# Designing a nanobody against the copper chaperone CopZ

Target, copper chaperone CopZ from Bacillota: MTKKLNVAGMSCSHCEKAVKSALNELEGVLFTEVYLNEKTVIVEYDEDTVTEKVLAEVIYDAGYEVV

Starting nanobody, numbered sequentially along its chain: EVQLQASGGGLVQAGGSLRLSCAASGRTEDIYVMAWFRQAPGKEREFVTAILWSNGLASYTDSVKGRFTISRDNAKNTVYLEMNSLKPEDTAVYYCATVPKPSGGNLYRDGAYDYWGQGTQVTVSS

A model of the two together, with the target as the first chain:
């Protein structure tokens, strides 16, 4: 399942790496890509293993907001 | 069963470009994702990039993002890797890989992939 998330607070490449690393460590997340200019994160994940709520929680825990 | 054939490698000077191809044959209706990995001498095989077959969404390792572009041609069952601004540290054997369905693990691990090509050598001289 592919999901596009709008994420506030990402301003640099370190932010991109932090978000990608946090999401890619989750079981059920297959891969992640971040687009800083659009303030978006695209996630390919197994919806039977991980939920959109958990994706959002991981982003919040990393210090950013899903809007 | 899927067979993969990688090609397009060669010797290039730093700052140069190469285009790699990976052609799939056999049960190509089972392709979920195509990926490129690379292995430099004395190092572990590492993820470079992958593309989802259905929608073309791609992901890149940090060291190649902005320099490499993966694309796919579903009609030819082929993926391409456009490598620009090549550096000596890009020197490696480049392998393409695929898997027919996800195991639930992330696609950055070489263990996520069932079928592998023989590889193509890329050498970047300084």
């Amino acid at each position: 399942m592919t999901k596009k998330l709008n994420v506030a607070g990402m301003s640099c490449s370190h932010c991109e790496k932090a978000v990608k690393s946090a999401l890619n460590e989750l079981e059920g997340v297959l891969f992640t890509e971040v687009y800083l200019n659009e303030k978006t994160v695209i996630v390919e994940y197994d919806e039977d293993t991980v939920t959109e709520k958990v994706l959002a929680e991981v982003i919040y825990d990393a210090g950013y907001e899903v809007v | 069963e899927v067979q993969l054939q990688a090609s397009g490698g060669g010797l290039v000077q730093a700052g140069g470009s190469l285009r790699l191809s990976c052609a799939a044959s056999g049960r190509t209706e089972d392709i979920y994702v195509m990926a490129w990995f690379r292995q430099a001498p004395g190092k572990e095989r590492e993820f470079v990039t992958a593309i989802l077959w259905s929608n073309g969404l791609a992901s890149y390792t940090d060291s190649v993002k902005g320099r490499f572009t993966i694309s796919r041609d579903n009609a030819k069952n082929t993926v391409y890797l456009e490598m620009n601004s090549l550096k000596p540290e890009d020197t490696a054997v480049y392998y393409c890989a695929t898997v027919p369905k996800p195991s639930g693990g992330n696609l950055y691990r070489d263990g996520a992939y069932d079928y592998w090509g023989q590889g193509t050598q890329v050498t970047v001289s300084s």

All structures and binding effects here are predictions from modelled interfaces, not measurements.

## Trial 1: Gly105→Met

Might the Gly105→Met variant be expected to bind more poorly than the starting design, our first reference?

Prediction: No; binding should be similar. In the binder's CDR3 loop, glycine only grazes target Leu30, and methionine does the same. The added side chain apparently finds little to grip, and the reference stays.

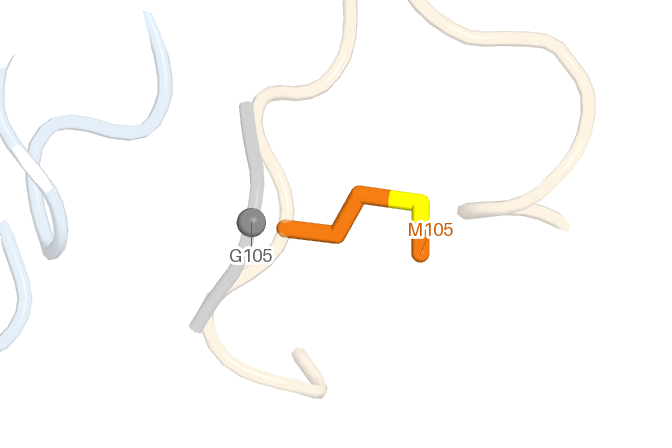
Gly105→Met, with the old residue gray and the new orange; target residues, blue in these close-ups, are too distant to be drawn here. In every panel, a dashed line is a polar contact in that particular model; the description keeps to bonds found in a majority of the models.

## Trial 2: Asn106→Asp

Should I prioritize Asn106→Asp when choosing which binders to make?

Prediction: No particular reason; expected binding is essentially unchanged. The CDR3 asparagine rests against target Leu30, while aspartate only brushes Val29 and Leu30. A polar side chain of similar shape seems tolerated even when charged, but the substitution is not kept.

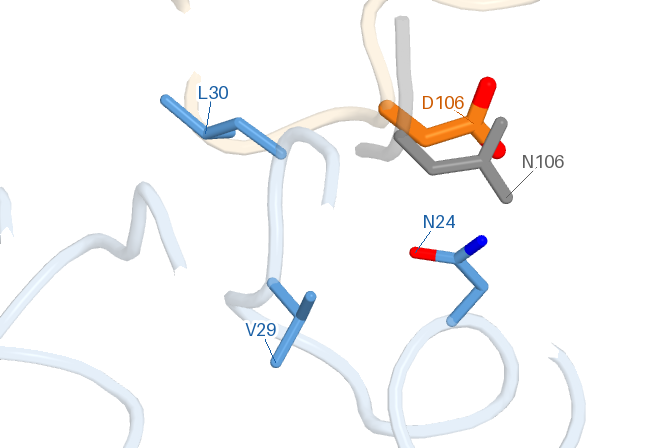
Asn106→Asp with target Asn24, Val29 and Leu30.

## Trial 3: Leu57→Glu

Does Leu57→Glu leave the binder's affinity intact?

Prediction: Computed affinity actually rises sharply, and this variant becomes the reference. The CDR2 leucine lies against target Phe31 and Ile42; glutamate keeps only Ile42. Elsewhere, binder Ala50 gains contact with Phe31 as binder Leu107 loses it, and binder Lys65 settles against target Glu16. Glutamate forms no salt bridge, so the benefit may come from a reseated interface.

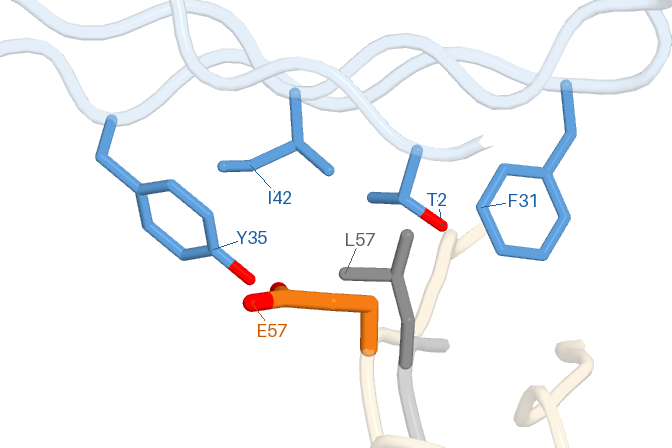
Leu57→Glu with target Thr2, Phe31, Tyr35 and Ile42.

## Trial 4: Ser59→Tyr

Would the Ser59→Tyr variant bind better or worse than the reference?

Prediction: Much worse, so serine stays. This CDR2 serine touches target Phe31 and hydrogen-bonds to the Thr32 backbone. Tyrosine spreads across target Phe31, Thr32, Glu33, Ile42 and Glu44, bonding to the Glu44 backbone instead.

Binder Phe47 and Leu107 gain contact with Phe31, but binder Leu52 loses it. In the binder's framework, Tyr60 loses its backbone hydrogen bond to target Lys20, and Asp62 leaves target Lys17. The bulky ring probably makes its contacts at its neighbours' expense.

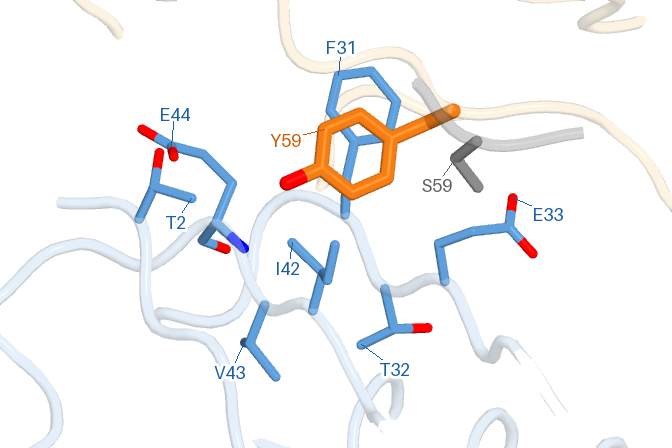
Ser59→Tyr with target Phe31, Thr32, Glu33, Ile42 and Glu44.

## Trial 5: Ser59→Gly

Might the Ser59→Gly variant be expected to bind more poorly?

Prediction: Yes, far poorer binding is expected, and it is set aside. Glycine only skims target Phe31 and Glu33, the hydrogen bond to the Thr32 backbone disappears, and binder Pro102 slips off target Leu30. Smallness alone is not enough: serine's hydroxyl probably helps anchor CDR2.

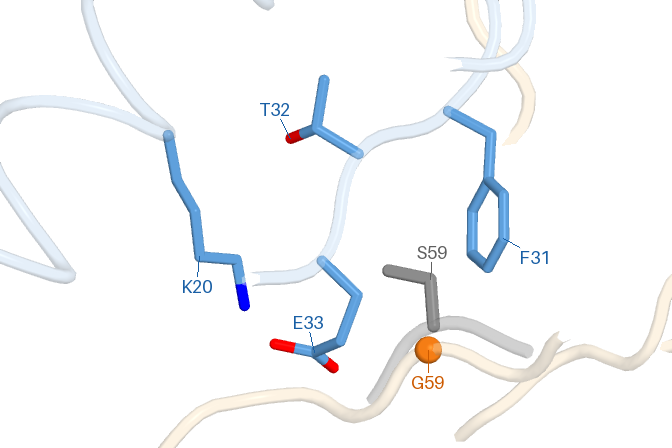
Ser59→Gly with target Lys20, Phe31, Thr32 and Glu33.

## Trial 6: Leu52→Asn

Should I prioritize Leu52→Asn as a binder to make?

Prediction: No, deprioritize it; predicted binding falls steeply. The CDR2 leucine sits against target Phe31 and Glu44. The asparagine variant cannot be placed reliably, so its contacts are unknown. A polar amide is plausibly a poor replacement for leucine's nonpolar fit beside an aromatic ring.

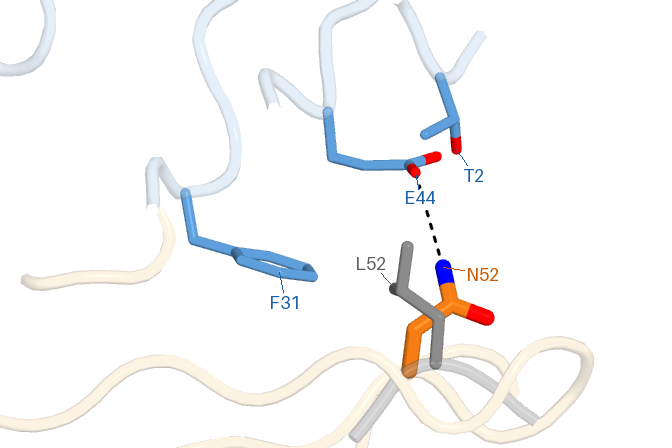
Leu52→Asn with target Thr2, Phe31 and Glu44.

## Trial 7: Asn55→Glu

Does Asn55→Glu preserve the binder's affinity?

Prediction: No, modelled affinity drops, and asparagine stays. In CDR2 it hydrogen-bonds to target Thr2, whereas glutamate merely leans on that residue. Binder Ser59 gains a hydrogen bond to target Glu33, apparently without compensating. The shorter, neutral amide seems the better partner for threonine.

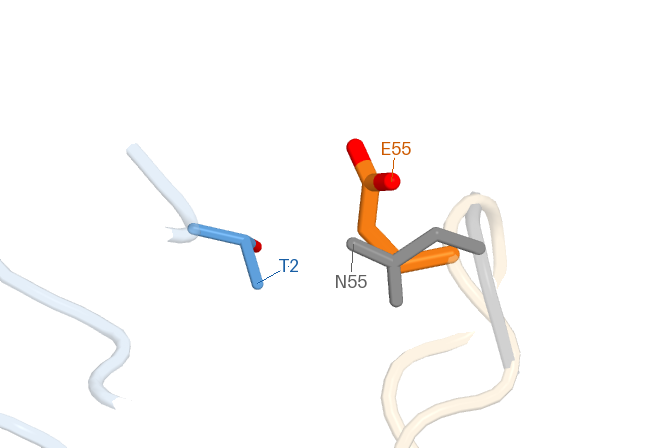
Asn55→Glu with target Thr2.

## Trial 8: Glu57→Ile

Would the Glu57→Ile variant bind better or worse than the reference?

Prediction: Worse, so glutamate is retained. Isoleucine keeps the contact with target Ile42 and adds Phe31, much like the original leucine, while binder Tyr60 loses a backbone hydrogen bond to target Glu33. Both hydrophobic residues reach Phe31 and both trail glutamate, suggesting that covering the ring from here disturbs the fit elsewhere.

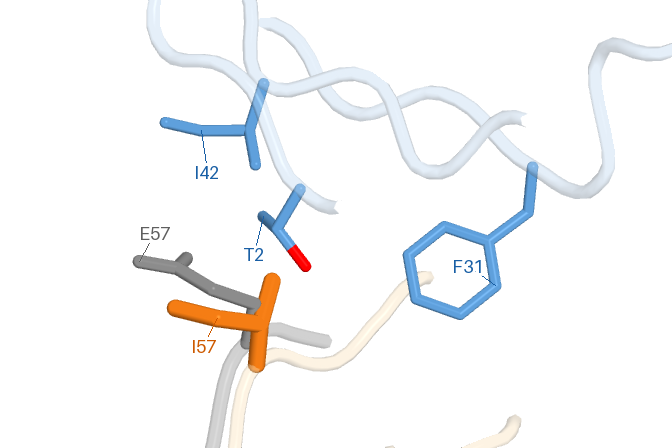
Glu57→Ile with target Thr2, Phe31 and Ile42.

## Trial 9: Tyr108→His

Might the Tyr108→His variant be expected to bind more poorly?

Prediction: Yes, weaker binding is expected, and tyrosine stays. This CDR3 residue bridges a target helix and strand, lying against Asn24 and Phe31 and hydrogen-bonding to Asn24 and the Thr32 backbone. Histidine makes only glancing contact with Asn24, Leu30 and Phe31.

Binder Asn106 picks up hydrogen bonds to target Asn24 but leaves Leu30, and binder Ala50 leaves Phe31. The smaller ring probably cannot span the gap.

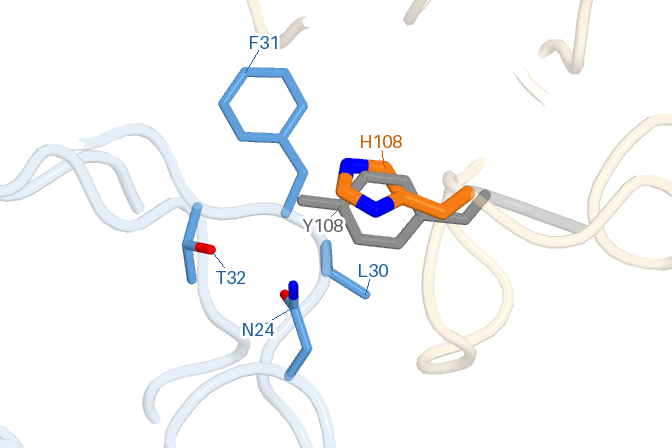
Tyr108→His with target Asn24, Leu30, Phe31 and Thr32.

## Trial 10: Ser103→Pro

Should I prioritize Ser103→Pro when choosing which binders to make?

Prediction: Yes; computed binding rises, making this the new reference. The CDR3 serine has no lasting contact with the target. Proline takes over from binder Pro102 against target Leu30, and binder Leu107 regains Phe31. Proline's nonpolar ring suits a leucine partner, and its restricted backbone may steady the loop.

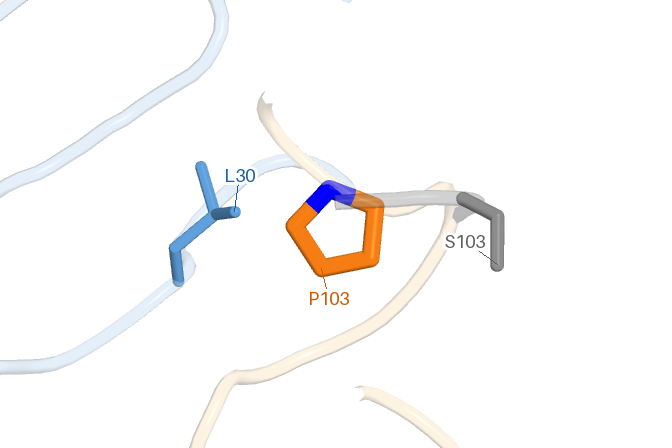
Ser103→Pro with target Leu30.

## Trial 11: Leu107→Met

Does Leu107→Met leave the binder's affinity intact?

Prediction: No, predicted affinity drops, so leucine remains. Both residues nestle against target Leu30 and Phe31 from CDR3 and form a main-chain hydrogen bond with Leu30. With methionine, however, binder Pro103 leaves Leu30 and binder Tyr108 loses its hydrogen bond to target Asn24. Leucine's particular shape may hold the surrounding loop in place.

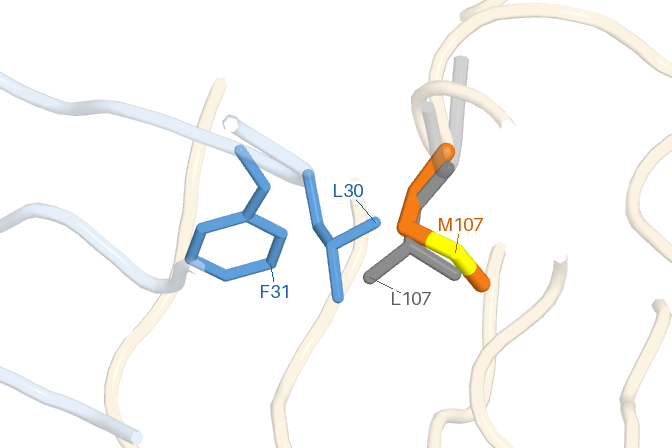
Leu107→Met with target Leu30 and Phe31.

## Trial 12: Pro102→Met

Would the Pro102→Met variant bind better or worse than the reference?

Prediction: Better, and it becomes the reference. By now this CDR3 proline hardly reaches target Leu30. Methionine lies against both Leu30 and Asp46, in a target loop. Its long, flexible side chain probably fills space that proline leaves open.

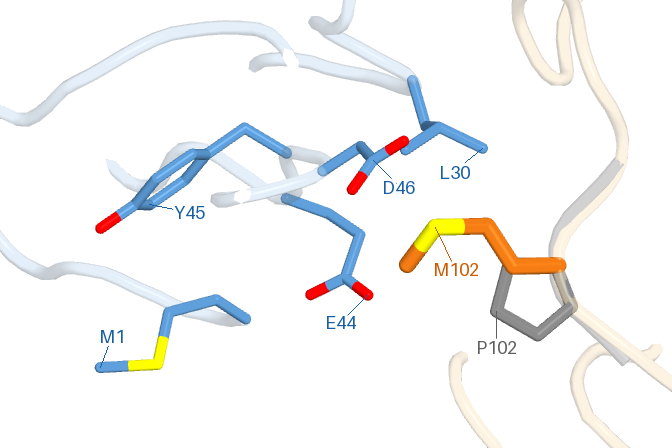
Pro102→Met with target Met1, Leu30, Glu44, Tyr45 and Asp46.

## Trial 13: Leu107→Ile

Might the Leu107→Ile variant be expected to bind more poorly?

Prediction: Yes, much more poorly, and it is discarded. No dependable bound arrangement emerges, so contacts cannot explain the result. Isoleucine branches closer to the backbone, which could disturb the main-chain bond and close fit that leucine has with target Leu30. As with methionine, hydrophobicity alone seems insufficient.

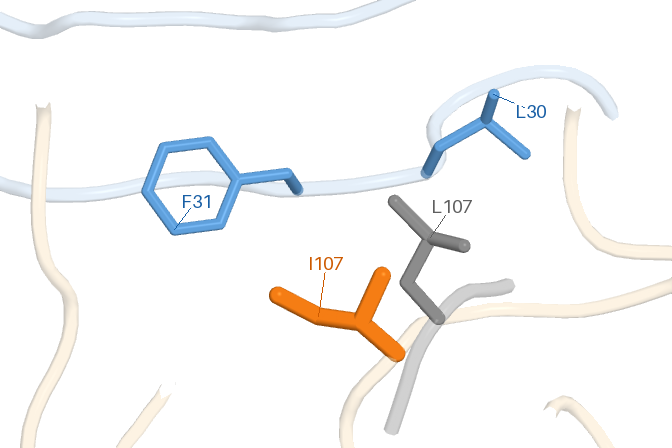
Leu107→Ile with target Leu30 and Phe31.

## Trial 14: Tyr108→Arg

Should I prioritize Tyr108→Arg as a binder to make?

Prediction: No, pass it over; modelled binding falls sharply. Arginine loses tyrosine's contacts with target Asn24, Phe31 and Thr32, and brings a positive charge near target Lys20. Like histidine it fails to bridge helix and strand, and repulsion probably adds to the cost.

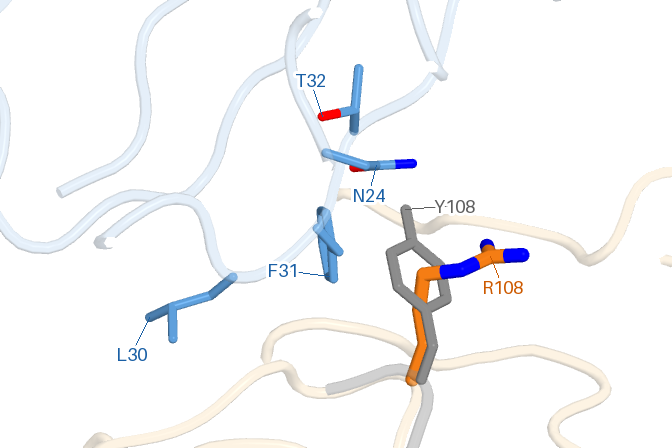
Tyr108→Arg with target Asn24, Leu30, Phe31 and Thr32.

## Trial 15: Ser59→Glu

Does Ser59→Glu preserve the binder's affinity?

Prediction: No, expected affinity drops steeply, and serine stays. The variant's position on the target is uncertain, so any explanation is tentative. Glutamate lacks the short hydroxyl that reaches the target's Thr32 backbone, as do tyrosine and glycine, and its charge could repel target Glu33.

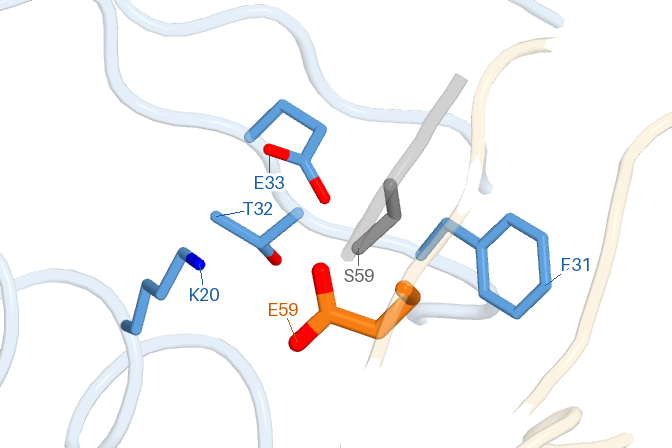
Ser59→Glu with target Lys20, Phe31, Thr32 and Glu33.

## Trial 16: Asn106→Leu

Would the Asn106→Leu variant bind better or worse than the reference?

Prediction: Far worse, so asparagine is kept. Asparagine touches target Leu30, but the leucine variant yields no trustworthy complex from which to read contacts. Since aspartate is tolerated in the starting design, this position may need a compact polar residue, perhaps to support the shape of CDR3.

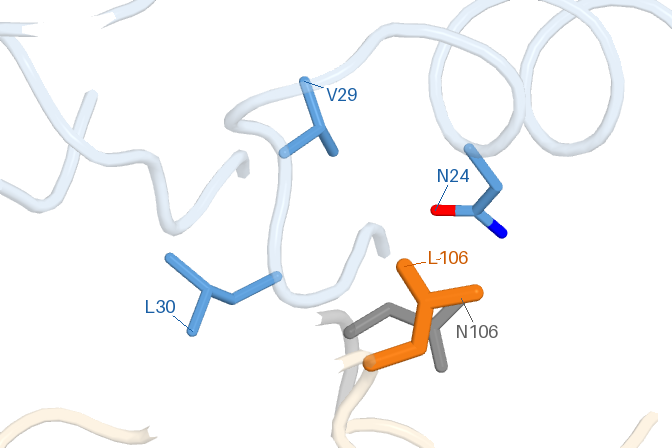
Asn106→Leu laid onto the reference's pose, with target Asn24, Val29 and Leu30.

## Trial 17: Leu52→Met

Might the Leu52→Met variant be expected to bind more poorly?

Prediction: Yes, much poorer binding is expected, and leucine stays. Methionine keeps the contacts with target Phe31 and Glu44. However, binder Tyr32 in CDR1 shifts its packing from target Glu44 to Leu30, while binder Pro103 leaves Leu30. These shifts hardly explain so large a loss, but together with the asparagine result they suggest that both leucine's shape and its nonpolar character matter.

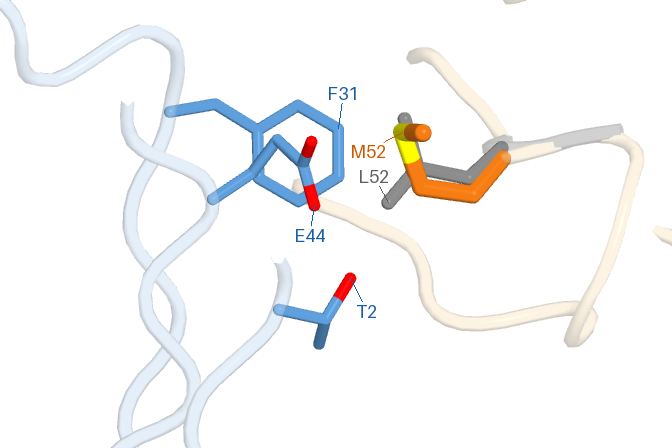
Leu52→Met with target Thr2, Phe31 and Glu44.

## The resulting design

The best design carries Leu57→Glu + Pro102→Met + Ser103→Pro. Its interface is modelled with confidence, and it is predicted to bind far better than the starting nanobody.

Final sequence: EVQLQASGGGLVQAGGSLRLSCAASGRTEDIYVMAWFRQAPGKEREFVTAILWSNGEASYTDSVKGRFTISRDNAKNTVYLEMNSLKPEDTAVYYCATVPKMPGGNLYRDGAYDYWGQGTQVTVSS

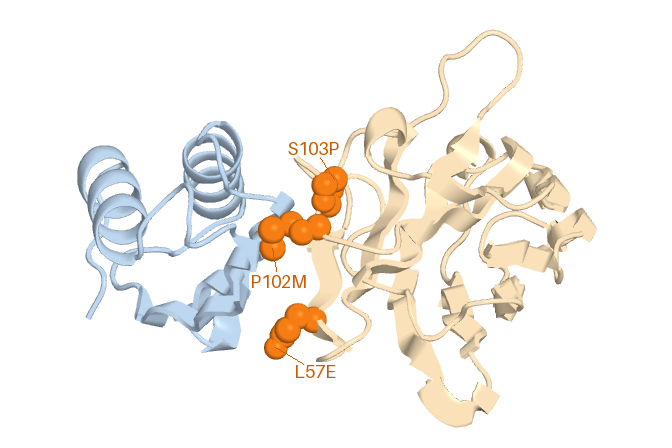
The final complex, with the target pale blue, the binder pale orange and the side chains that differ from the start as orange spheres.

## What CopZ wants from a binder

The predictions favor a closely fitted cover over target Leu30 and Phe31. Binder Met102, Pro103, Asn106 and Leu107 surround Leu30, while binder Ala50, Leu52, Ser59, Leu107 and Tyr108 meet Phe31. They favor leucine specifically at binder positions 52 and 107, a long nonpolar side chain at 102 and proline at 103.

Among the binder's polar residues, they favor a small hydroxyl at 59 and tyrosine at 108, both bonding to the target's Thr32 backbone, with Tyr108 also holding target Asn24. Asparagine is preferred at 55, glutamate at 57 and a compact polar residue at 106.

Other modelled contacts are untested by substitution. Binder Tyr32 hydrogen-bonds to target Glu44, and the binder's Tyr60 backbone to target Lys20 and Glu33. Salt bridges join binder Asp62 to target Lys20, and binder Lys65 to target Glu16 and Glu33.

The predictions argue against enlarging or removing the binder's side chain at 59, placing positive charge at 108 near target Lys20, and putting the tested hydrophobic residues at 57 or 106. They also discourage assuming that one hydrophobic side chain can stand in for another.